The starting design was an antibody Fv modelled against a SnoaL-like domain-containing protein from Hyphomonas.

Target sequence: MVTDFGGHMTVNVSLGSYCAFWSSLVSETFCEWSLMIDSPIDVTISGDMAVAEFHTRLQGMTHENDGKSQRQHSRQMFEYARGVWRLVQEQTTIVHEEACL

Starting Fv: VH: EVKLVESGGGLVQPGGSLRLSCATSGFNFSIYLMAWVRQPPGKALEWLAFINAELYGETTDYSASVKGRFTISRDNSQSILYLQMNTLRAEDSATYYCARRDLYLFDKEYWGQGTLVTVSA VL: QVLMTQTPLSLPVSLGDQASISCRSSQSLVNSYGNNYLEWYLQKPGQSPKLLIYKASFRASGVPDRFSGSGSGTDFTLKISRVEAEDLGVYYCFQYFQTPYTFGGGTKLEIK

Predicted complex (target, then binder):
Amino acid sequence: MVTDFGGHMTVNVSLGSYCAFWSSLVSETFCEWSLMIDSPIDVTISGDMAVAEFHTRLQGMTHENDGKSQRQHSRQMFEYARGVWRLVQEQTTIVHEEACL
Amino acid sequence: EVKLVESGGGLVQPGGSLRLSCATSGFNFSIYLMAWVRQPPGKALEWLAFINAELYGETTDYSASVKGRFTISRDNSQSILYLQMNTLRAEDSATYYCARRDLYLFDKEYWGQGTLVTVSA
Amino acid sequence: QVLMTQTPLSLPVSLGDQASISCRSSQSLVNSYGNNYLEWYLQKPGQSPKLLIYKASFRASGVPDRFSGSGSGTDFTLKISRVEAEDLGVYYCFQYFQTPYTFGGGTKLEIK
């Protein structure tokens, strides 16, 4: 799958490597955290392709006891094959951070 | 505790080569973008290069001042960042810093204390 | 390459004064979501740089609230509401919008 963060880097990686990377980074950053979808999910389907667009909020407490909150925009593209939708591309961009952070 | 320690600086003749090392500890090295920055004595900071995290293919980019002469690399198994400096010039004399850049979430940047490189005949 | 211009080059102050440092980029540093890829650093004599502000306006961990960053696009400002002795040193702006990444020339904050 192709992944892009902040529009700076586009790479082709396995879903397993993608999940391992983000799990490690979040665990090193936060002692407690949550990730929530905080917008409607806008889905556009064209043939065997679907695009989902939505916003998320990542928030938590860092290991230095700082509260952090970050709103993100996510664009995910799925391909339908063999009876399942598979994530084939995602892009995540930081949209807003709390001013008190 | 996050630590970055540069080494390998010293006196070298113009046209010579030098390899800087940045030994790191206290974090999962392979998931972070790493950079080199230098500062000539009494002058401004200059960004030199980055090398991306393992997930992003360890891609690199360089400032025009060092492209083709310097090579950034990383050894993720040993958690060491390198800067290979070839064809050194007098204007390369500076303190060289390594840094961990967090371009993915929140900024909690870490810098080494620097290693001095002096290029003189 | 994005050129970063800081003014003033030297800023003499008395302790307790407000200080204001300007940074201008030759190209816009804001993305389509309104994020400005600009940082502010403080370097004290004999020390490595310390991050103060990221994304133009957010204070890094442990940075006092007397530091504030503002601006968007090409014009950015760092303000210190009440200068303390520990604030003296050289301030750098830094863009990380596009490679090659670039620092400003620096602004020395010093006692009158």
């Amino acid at each position: 799958m192709v992944t892009d963060f902040g529009g700076h880097m586009t790479v082709n990686v396995s879903l397993g490597s993608y999940c391992a990377f983000w799990s490690s980074l979040v665990s090193e950053t936060f002692c407690e955290w949550s990730l929530m979808i905080d917008s409607p999910i806008d889905v556009t389907i064209s043939g065997d392709m679907a695009v989902a667009e939505f916003h998320t909020r990542l928030q938590g407490m860092t290991h230095e006891n700082d509260g952090k909150s970050q709103r993100q925009h996510s664009r995910q593209m799925f391909e339908y094959a063999r009876g399942v939708w598979r994530l084939v591309q995602e892009q995540t961009t930081i949209v807003h951070e709390e001013a008190c952070l | 505790e996050v630590k970055l320690v540069e080494s390998g600086g010293g006196l070298v003749q113009p046209g010579g080569s030098l390899r800087l090392s940045c030994a790191t500890s206290g974090f999962n090295f392979s998931i972070y973008l790493m950079a080199w920055v230098r500062q000539p004595p009494g002058k401004a900071l200059e960004w030199l290069a980055f090398i991306n995290a393992e997930l992003y293919g360890e891609t690199t980019d360089y400032s025009a001042s060092v492209k083709g002469r310097f090579t950034i690399s990383r050894d993720n198994s040993q958690s060491i960042l390198y800067l290979q400096m070839n064809t050194l010039r007098a204007e390369d004399s500076a303190t060289y810093y390594c840094a961990r850049r967090d371009l993915y979430l929140f900024d909690k940047e870490y810098w080494g204390q620097g290693t001095l490189v002096t290029v003189s005949a | 390459q994005v050129l970063m211009t800081q003014t003033p080059l030297s800023l003499p102050v008395s302790l307790g004064d407000q200080a204001s440092i300007s940074c201008r980029s030759s190209q816009s540093l804001v993305n389509s979501y309104g994020n400005n890829y600009l940082e502010w650093y403080l370097q004290k004599p004999g020390q490595s740089p310390k991050l103060l502000i990221y994304k133009a306006s957010f204070r890094a961990s442990g940075v006092p609230d007397r530091f504030s960053g503002s601006g968007s696009g090409t014009d950015f400002t760092l303000k210190i509401s009440r200068v303390e002795a520990e604030d003296l040193g050289v301030y750098y702006c830094f863009q990380y919008f596009q490679t090659p990444y670039t620092f400003g020339g620096g602004t020395k904050l010093e006692i009158k």

The prefixes H: and L: mark heavy- and light-chain residues, numbered sequentially along each chain, and target residues carry no prefix. CDR-H1 and CDR-H2 lay against a target helix bearing F21, L25 and E28. CDR-H3 reached from that helix toward E64, K68 and Q70, while CDR-L1 met the strand at T93 to V95.

All structures and binding effects here are predictions from computer-built interfaces, not measurements. Each round modified the best design so far, called the reference, and was compared with it.

## Round 1: H:K108Y

H:K108, in CDR-H3, formed a salt bridge with E64 in a target loop. Tyrosine here was strongly disfavored by the calculation, and the variant had no reliable pose. A neutral ring cannot pair with a carboxylate as lysine does, so losing the charge was the likely cause.

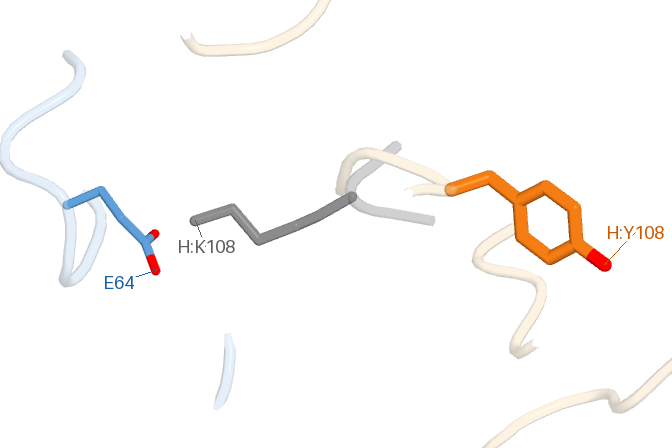
H:K108Y laid onto the reference pose near E64, with the old side chain gray, the new one orange and target residues blue. Throughout, dashed lines are the polar contacts of just the one model drawn; a bond that most other predictions lack is treated as absent in the text.

## Round 2: H:Y32I + L:Y33F

H:Y32, in CDR-H1, packed against L25 and hydrogen-bonded to E28, while L:Y33, in CDR-L1, rested on T93 and V95. The pair was predicted to impair binding severely. No dependable placement emerged. Both substitutions removed a hydroxyl, and isoleucine also gave up the ring, but their effects could not be separated.

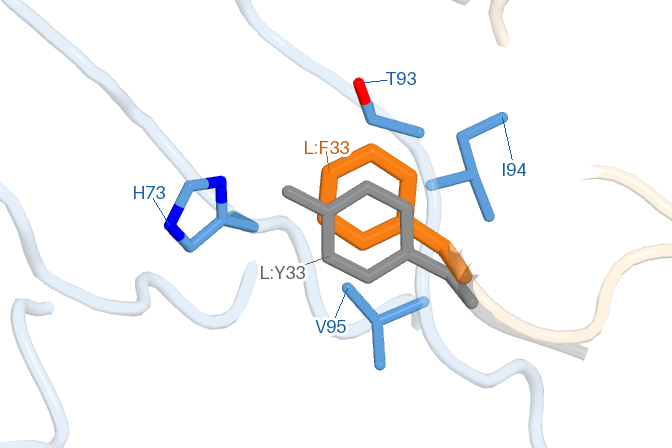
L:Y33F overlaid on the reference pose beside H73, T93, I94 and V95.

## Round 3: H:Y32S

This time H:Y32, the partner of L25 and E28, changed alone. Serine was computed to be highly unfavorable and left the pose uncertain. Although it keeps a hydroxyl, it is probably too short to reach E28 or cover L25.

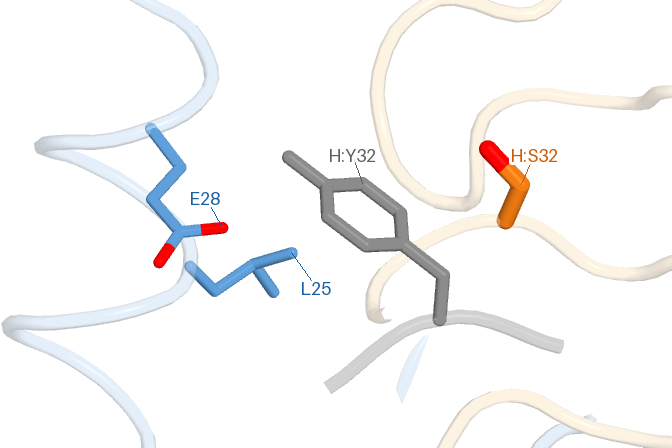
H:Y32S with target residues L25 and E28.

## Round 4: L:Y96T + L:Y101N

Neither of these CDR-L3 tyrosines had a steady target contact. The calculation favored the pair, which became the reference.

Both new residues only grazed V2, but the pose shifted. H:L55 gained packing on Y18, H:Y104 took over from H:L105 in making a backbone hydrogen bond to Q70, and H:F106 made one to K68. H:L105 lost W22 and H:F106 lost F30. Smaller side chains may have let the Fv settle differently, though neither substitution can be credited alone.

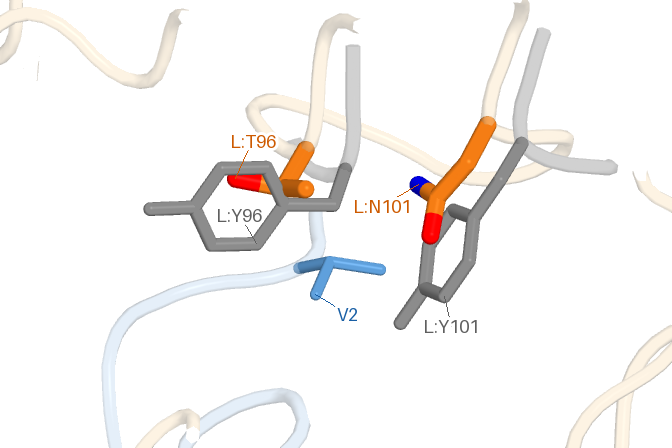
L:Y96T + L:Y101N with target residue V2.

## Round 5: H:G57R

H:G57, in CDR-H2, just brushed V11. Arginine was computed to be unfavorable and was dropped. It found no steady partner, so contacts explain little, but the loop may have needed glycine's backbone freedom.

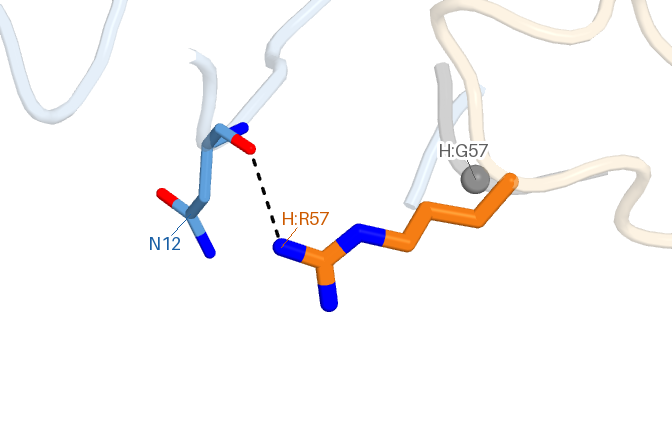
H:G57R with target residue N12.

## Round 6: H:F27N + H:Y32Q

In CDR-H1, H:F27 lightly touched E28, and H:Y32 still engaged L25 and E28. This combination was heavily disfavored by the calculation, with no trustworthy pose. Glutamine can donate a hydrogen bond but lacks tyrosine's flat packing surface, and removing H:F27 may also have unsettled the loop.

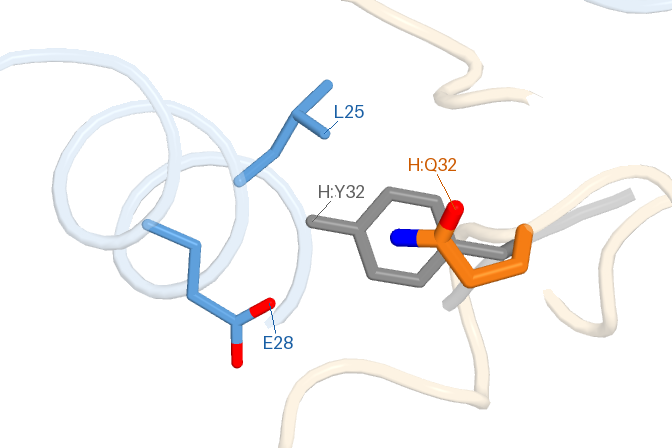
H:Y32Q placed on the reference pose next to L25 and E28.

## Round 7: H:L55K

H:L55, in CDR-H2, nestled among V13, S17, Y18 and F21. Lysine was predicted to impair binding sharply, and the model could not place the variant with confidence. Burying a charge in this largely nonpolar patch was probably costly.

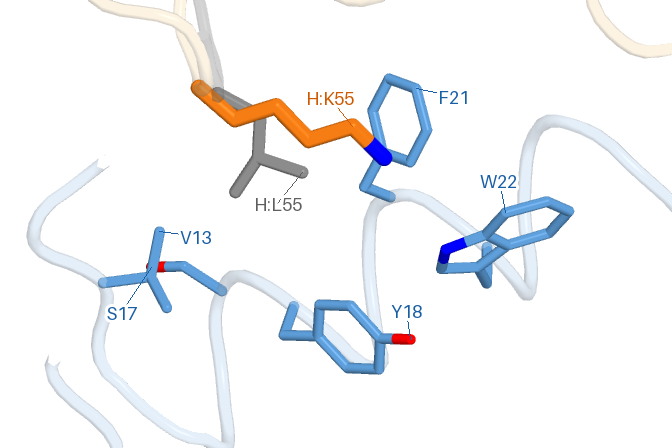
H:L55K superimposed on the reference pose among V13, S17, Y18, F21 and W22.

## Round 8: H:D107G

H:D107, in CDR-H3, lay against T29 and T62. Glycine was predicted to improve binding and was carried forward.

It made no steady contact itself. Elsewhere, L:T99 gained a hydrogen bond to the M1 backbone and H:L55 lost Y18. The benefit may have come from removing a carboxylate that had no positive partner on the target, or from letting the loop relax.

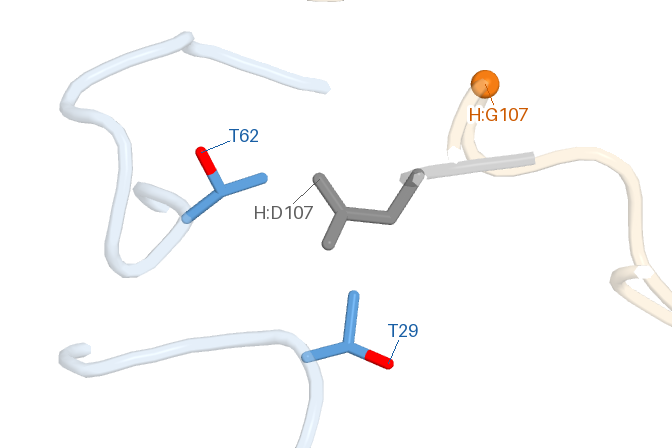
H:D107G with target residues T29 and T62.

## Round 9: H:N28A

H:N28, in CDR-H1, hydrogen-bonded to S24 and, through its backbone, to E28. The calculation disfavored alanine. The backbone bond survived, but the bond to S24 was lost, as was that of L:T99 to M1, and H:L55 traded S17 for Y18. A polar side chain seemed useful beside S24.

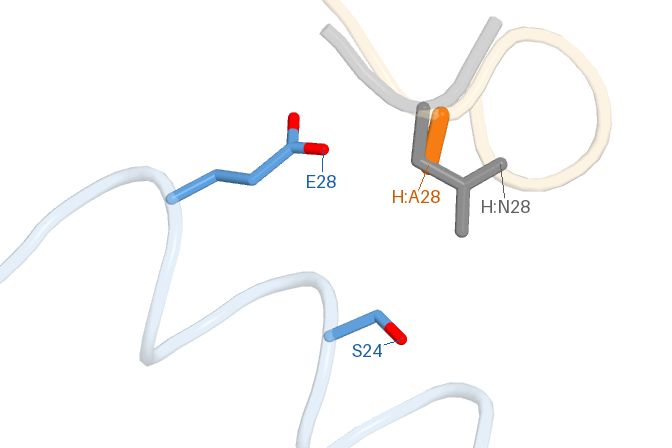
H:N28A with target residues S24 and E28.

## Round 10: H:Y32K

H:Y32 had kept its packing on L25 and its hydrogen bond to E28. Lysine was computed to be very unfavorable.

It formed a salt bridge with E28 but no longer covered L25. L:Y33 gained H73, while contacts from H:L55 to S17, H:Y104 to Q70 and L:Y54 to K68 disappeared. A charge pair apparently could not make up for the ring.

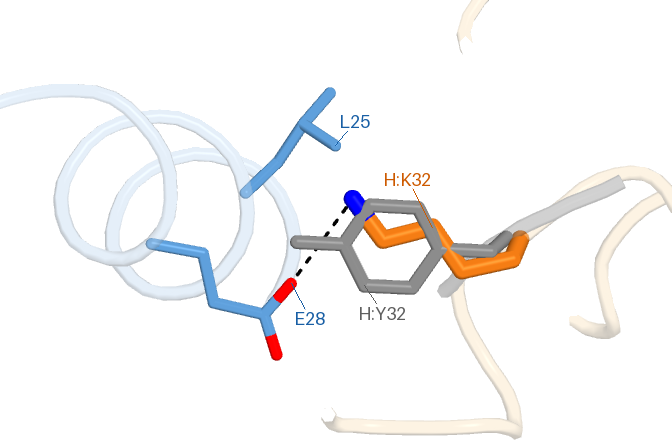
H:Y32K with target residues L25 and E28.

## Round 11: H:N28R + H:Y56F

H:N28 bonded to S24 and E28, and H:Y56, in CDR-H2, packed against H8, M9, T10 and F21. Together the substitutions were predicted to impair binding.

Arginine preserved both bonds and added packing on S24. Phenylalanine kept M9 and F21 but exchanged H8 and T10 for V11, while L:Y37 lost D4 and L:T99 lost M1. These modest changes did not reveal which substitution was responsible.

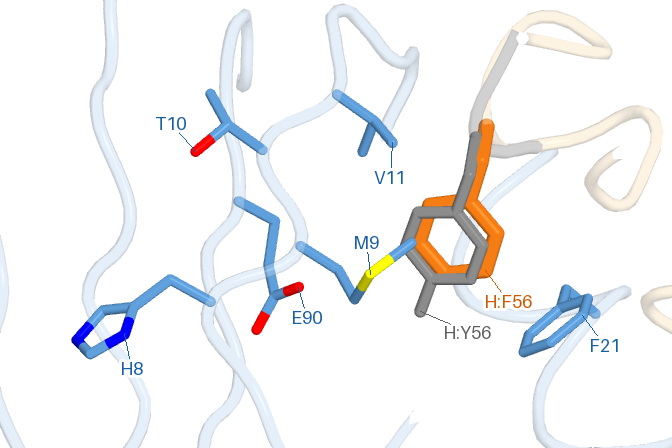
H:Y56F with target residues H8, M9, T10, V11, F21 and E90.

## Round 12: H:Y32R

Arginine was next to replace H:Y32 against L25 and E28. It was disfavored by the calculation, though less heavily than lysine.

It too bridged to E28 without packing on L25. H:A53 gained F21, H:L55 gained Y18 and H:Y56 bonded to the F5 backbone, which may have softened the loss, although L:T99 let go of M1. Across the variants at this position, tyrosine's combination of packing and hydrogen bonding appeared hard to replace.

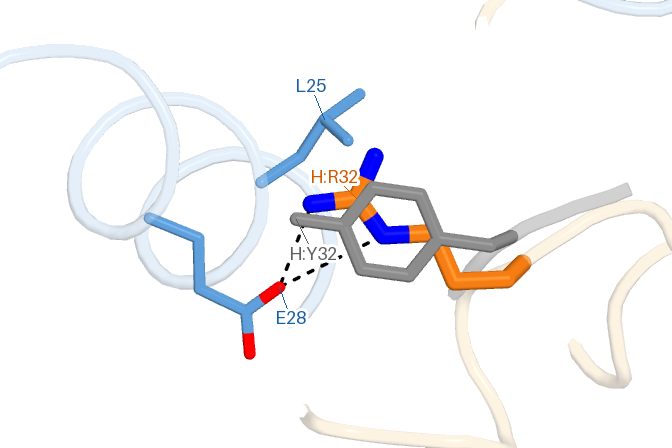
H:Y32R with target residues L25 and E28.

## Round 13: H:L55Y

H:L55 now sat against T10, V13, S17 and F21. Tyrosine was computed to be favorable, and this variant became the reference.

The ring kept V13, S17 and F21, left T10, and added V11, Y18 and E90, with a hydrogen bond to E90. H:F106 gained packing on K68, while the bonds from H:N28 to S24 and L:T99 to M1 were lost. Unlike lysine, tyrosine probably filled the nonpolar patch while offering a neutral polar tip to the acid at its edge.

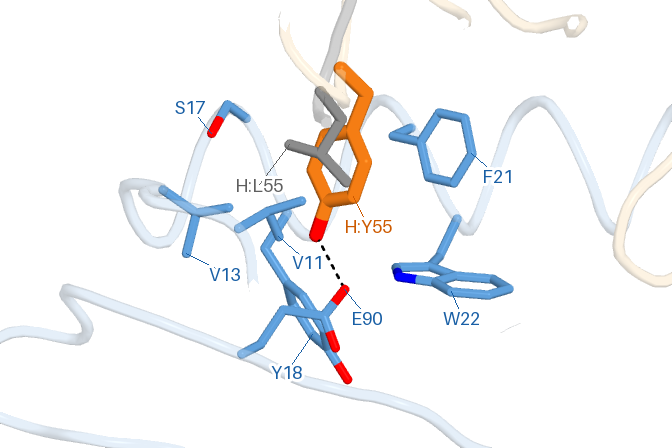
H:L55Y with target residues V11, V13, S17, Y18, F21, W22 and E90.

## Round 14: H:L105E

H:L105, in CDR-H3, rested on T29 of the helix. The calculation strongly disfavored glutamate and yielded no convincing pose. A carboxylate was probably ill suited to a packing site near F30 and the acidic E28.

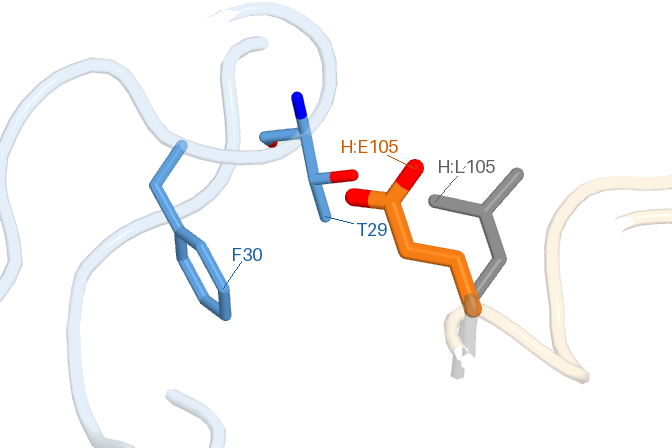
H:L105E laid onto the reference pose beside T29 and F30.

## Round 15: L:Y37N + L:T96Y

L:Y37, in CDR-L1, had no steady contact at this stage, and L:T96, in CDR-L3, skimmed T3 and D4. This pair, which restored the original tyrosine at L:96, was predicted to impair binding greatly.

Both new residues hydrogen-bonded to T3, but the pose shifted. L:Y33 gained G7 and L:G62 bonded to D66, while H:Y55 lost V11 and E90. The new light-chain contacts may have come at the expense of a better CDR-H2 fit, with neither substitution individually implicated.

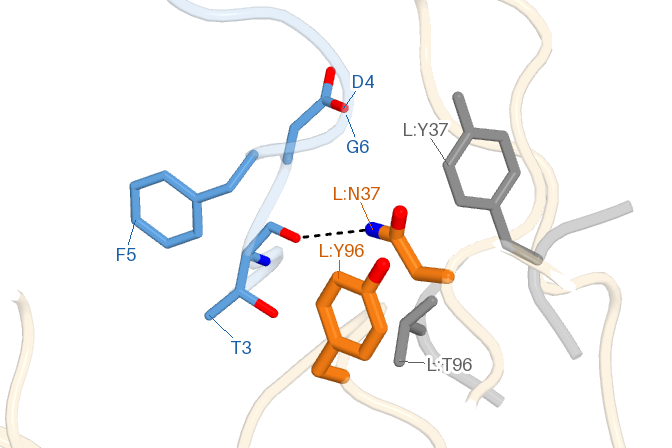
L:Y37N + L:T96Y with target residues T3, D4, F5 and G6.

## The resulting design

The best design came from round 13 and carried H:L55Y + H:D107G + L:Y96T + L:Y101N. It was strongly favored over the start by the calculation, and its interface was predicted with confidence.

Final Fv: VH: EVKLVESGGGLVQPGGSLRLSCATSGFNFSIYLMAWVRQPPGKALEWLAFINAEYYGETTDYSASVKGRFTISRDNSQSILYLQMNTLRAEDSATYYCARRDLYLFGKEYWGQGTLVTVSA VL: QVLMTQTPLSLPVSLGDQASISCRSSQSLVNSYGNNYLEWYLQKPGQSPKLLIYKASFRASGVPDRFSGSGSGTDFTLKISRVEAEDLGVYYCFQTFQTPNTFGGGTKLEIK

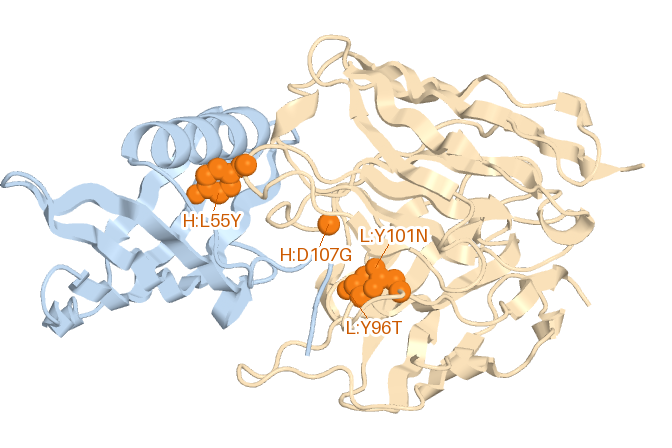
The final complex, with the target pale blue, the Fv pale orange and the side chains that differ from the start as orange spheres.

## What the predictions favor

The predictions favor aromatic and nonpolar packing along the target helix, with polar groups meeting nearby acids. Tyrosine suits H:32, covering L25 and bonding to E28, and H:55, covering F21 and reaching E90. Leucine suits H:105 against T29, and lysine suits H:108 opposite E64. H:I31, H:Y56, H:Y104, H:F106, L:Y33 and L:N35 also carry the modelled interface, although none was varied alone.

Away from these anchors, the calculation prefers glycine at H:57 and H:107, asparagine over alanine at H:28, and the smaller threonine and asparagine together at L:96 and L:101. It argues against putting charges into the packing sites at H:32, H:55 and H:105, even when a salt bridge forms, and against gaining peripheral hydrogen bonds at the cost of the fit around H:Y55.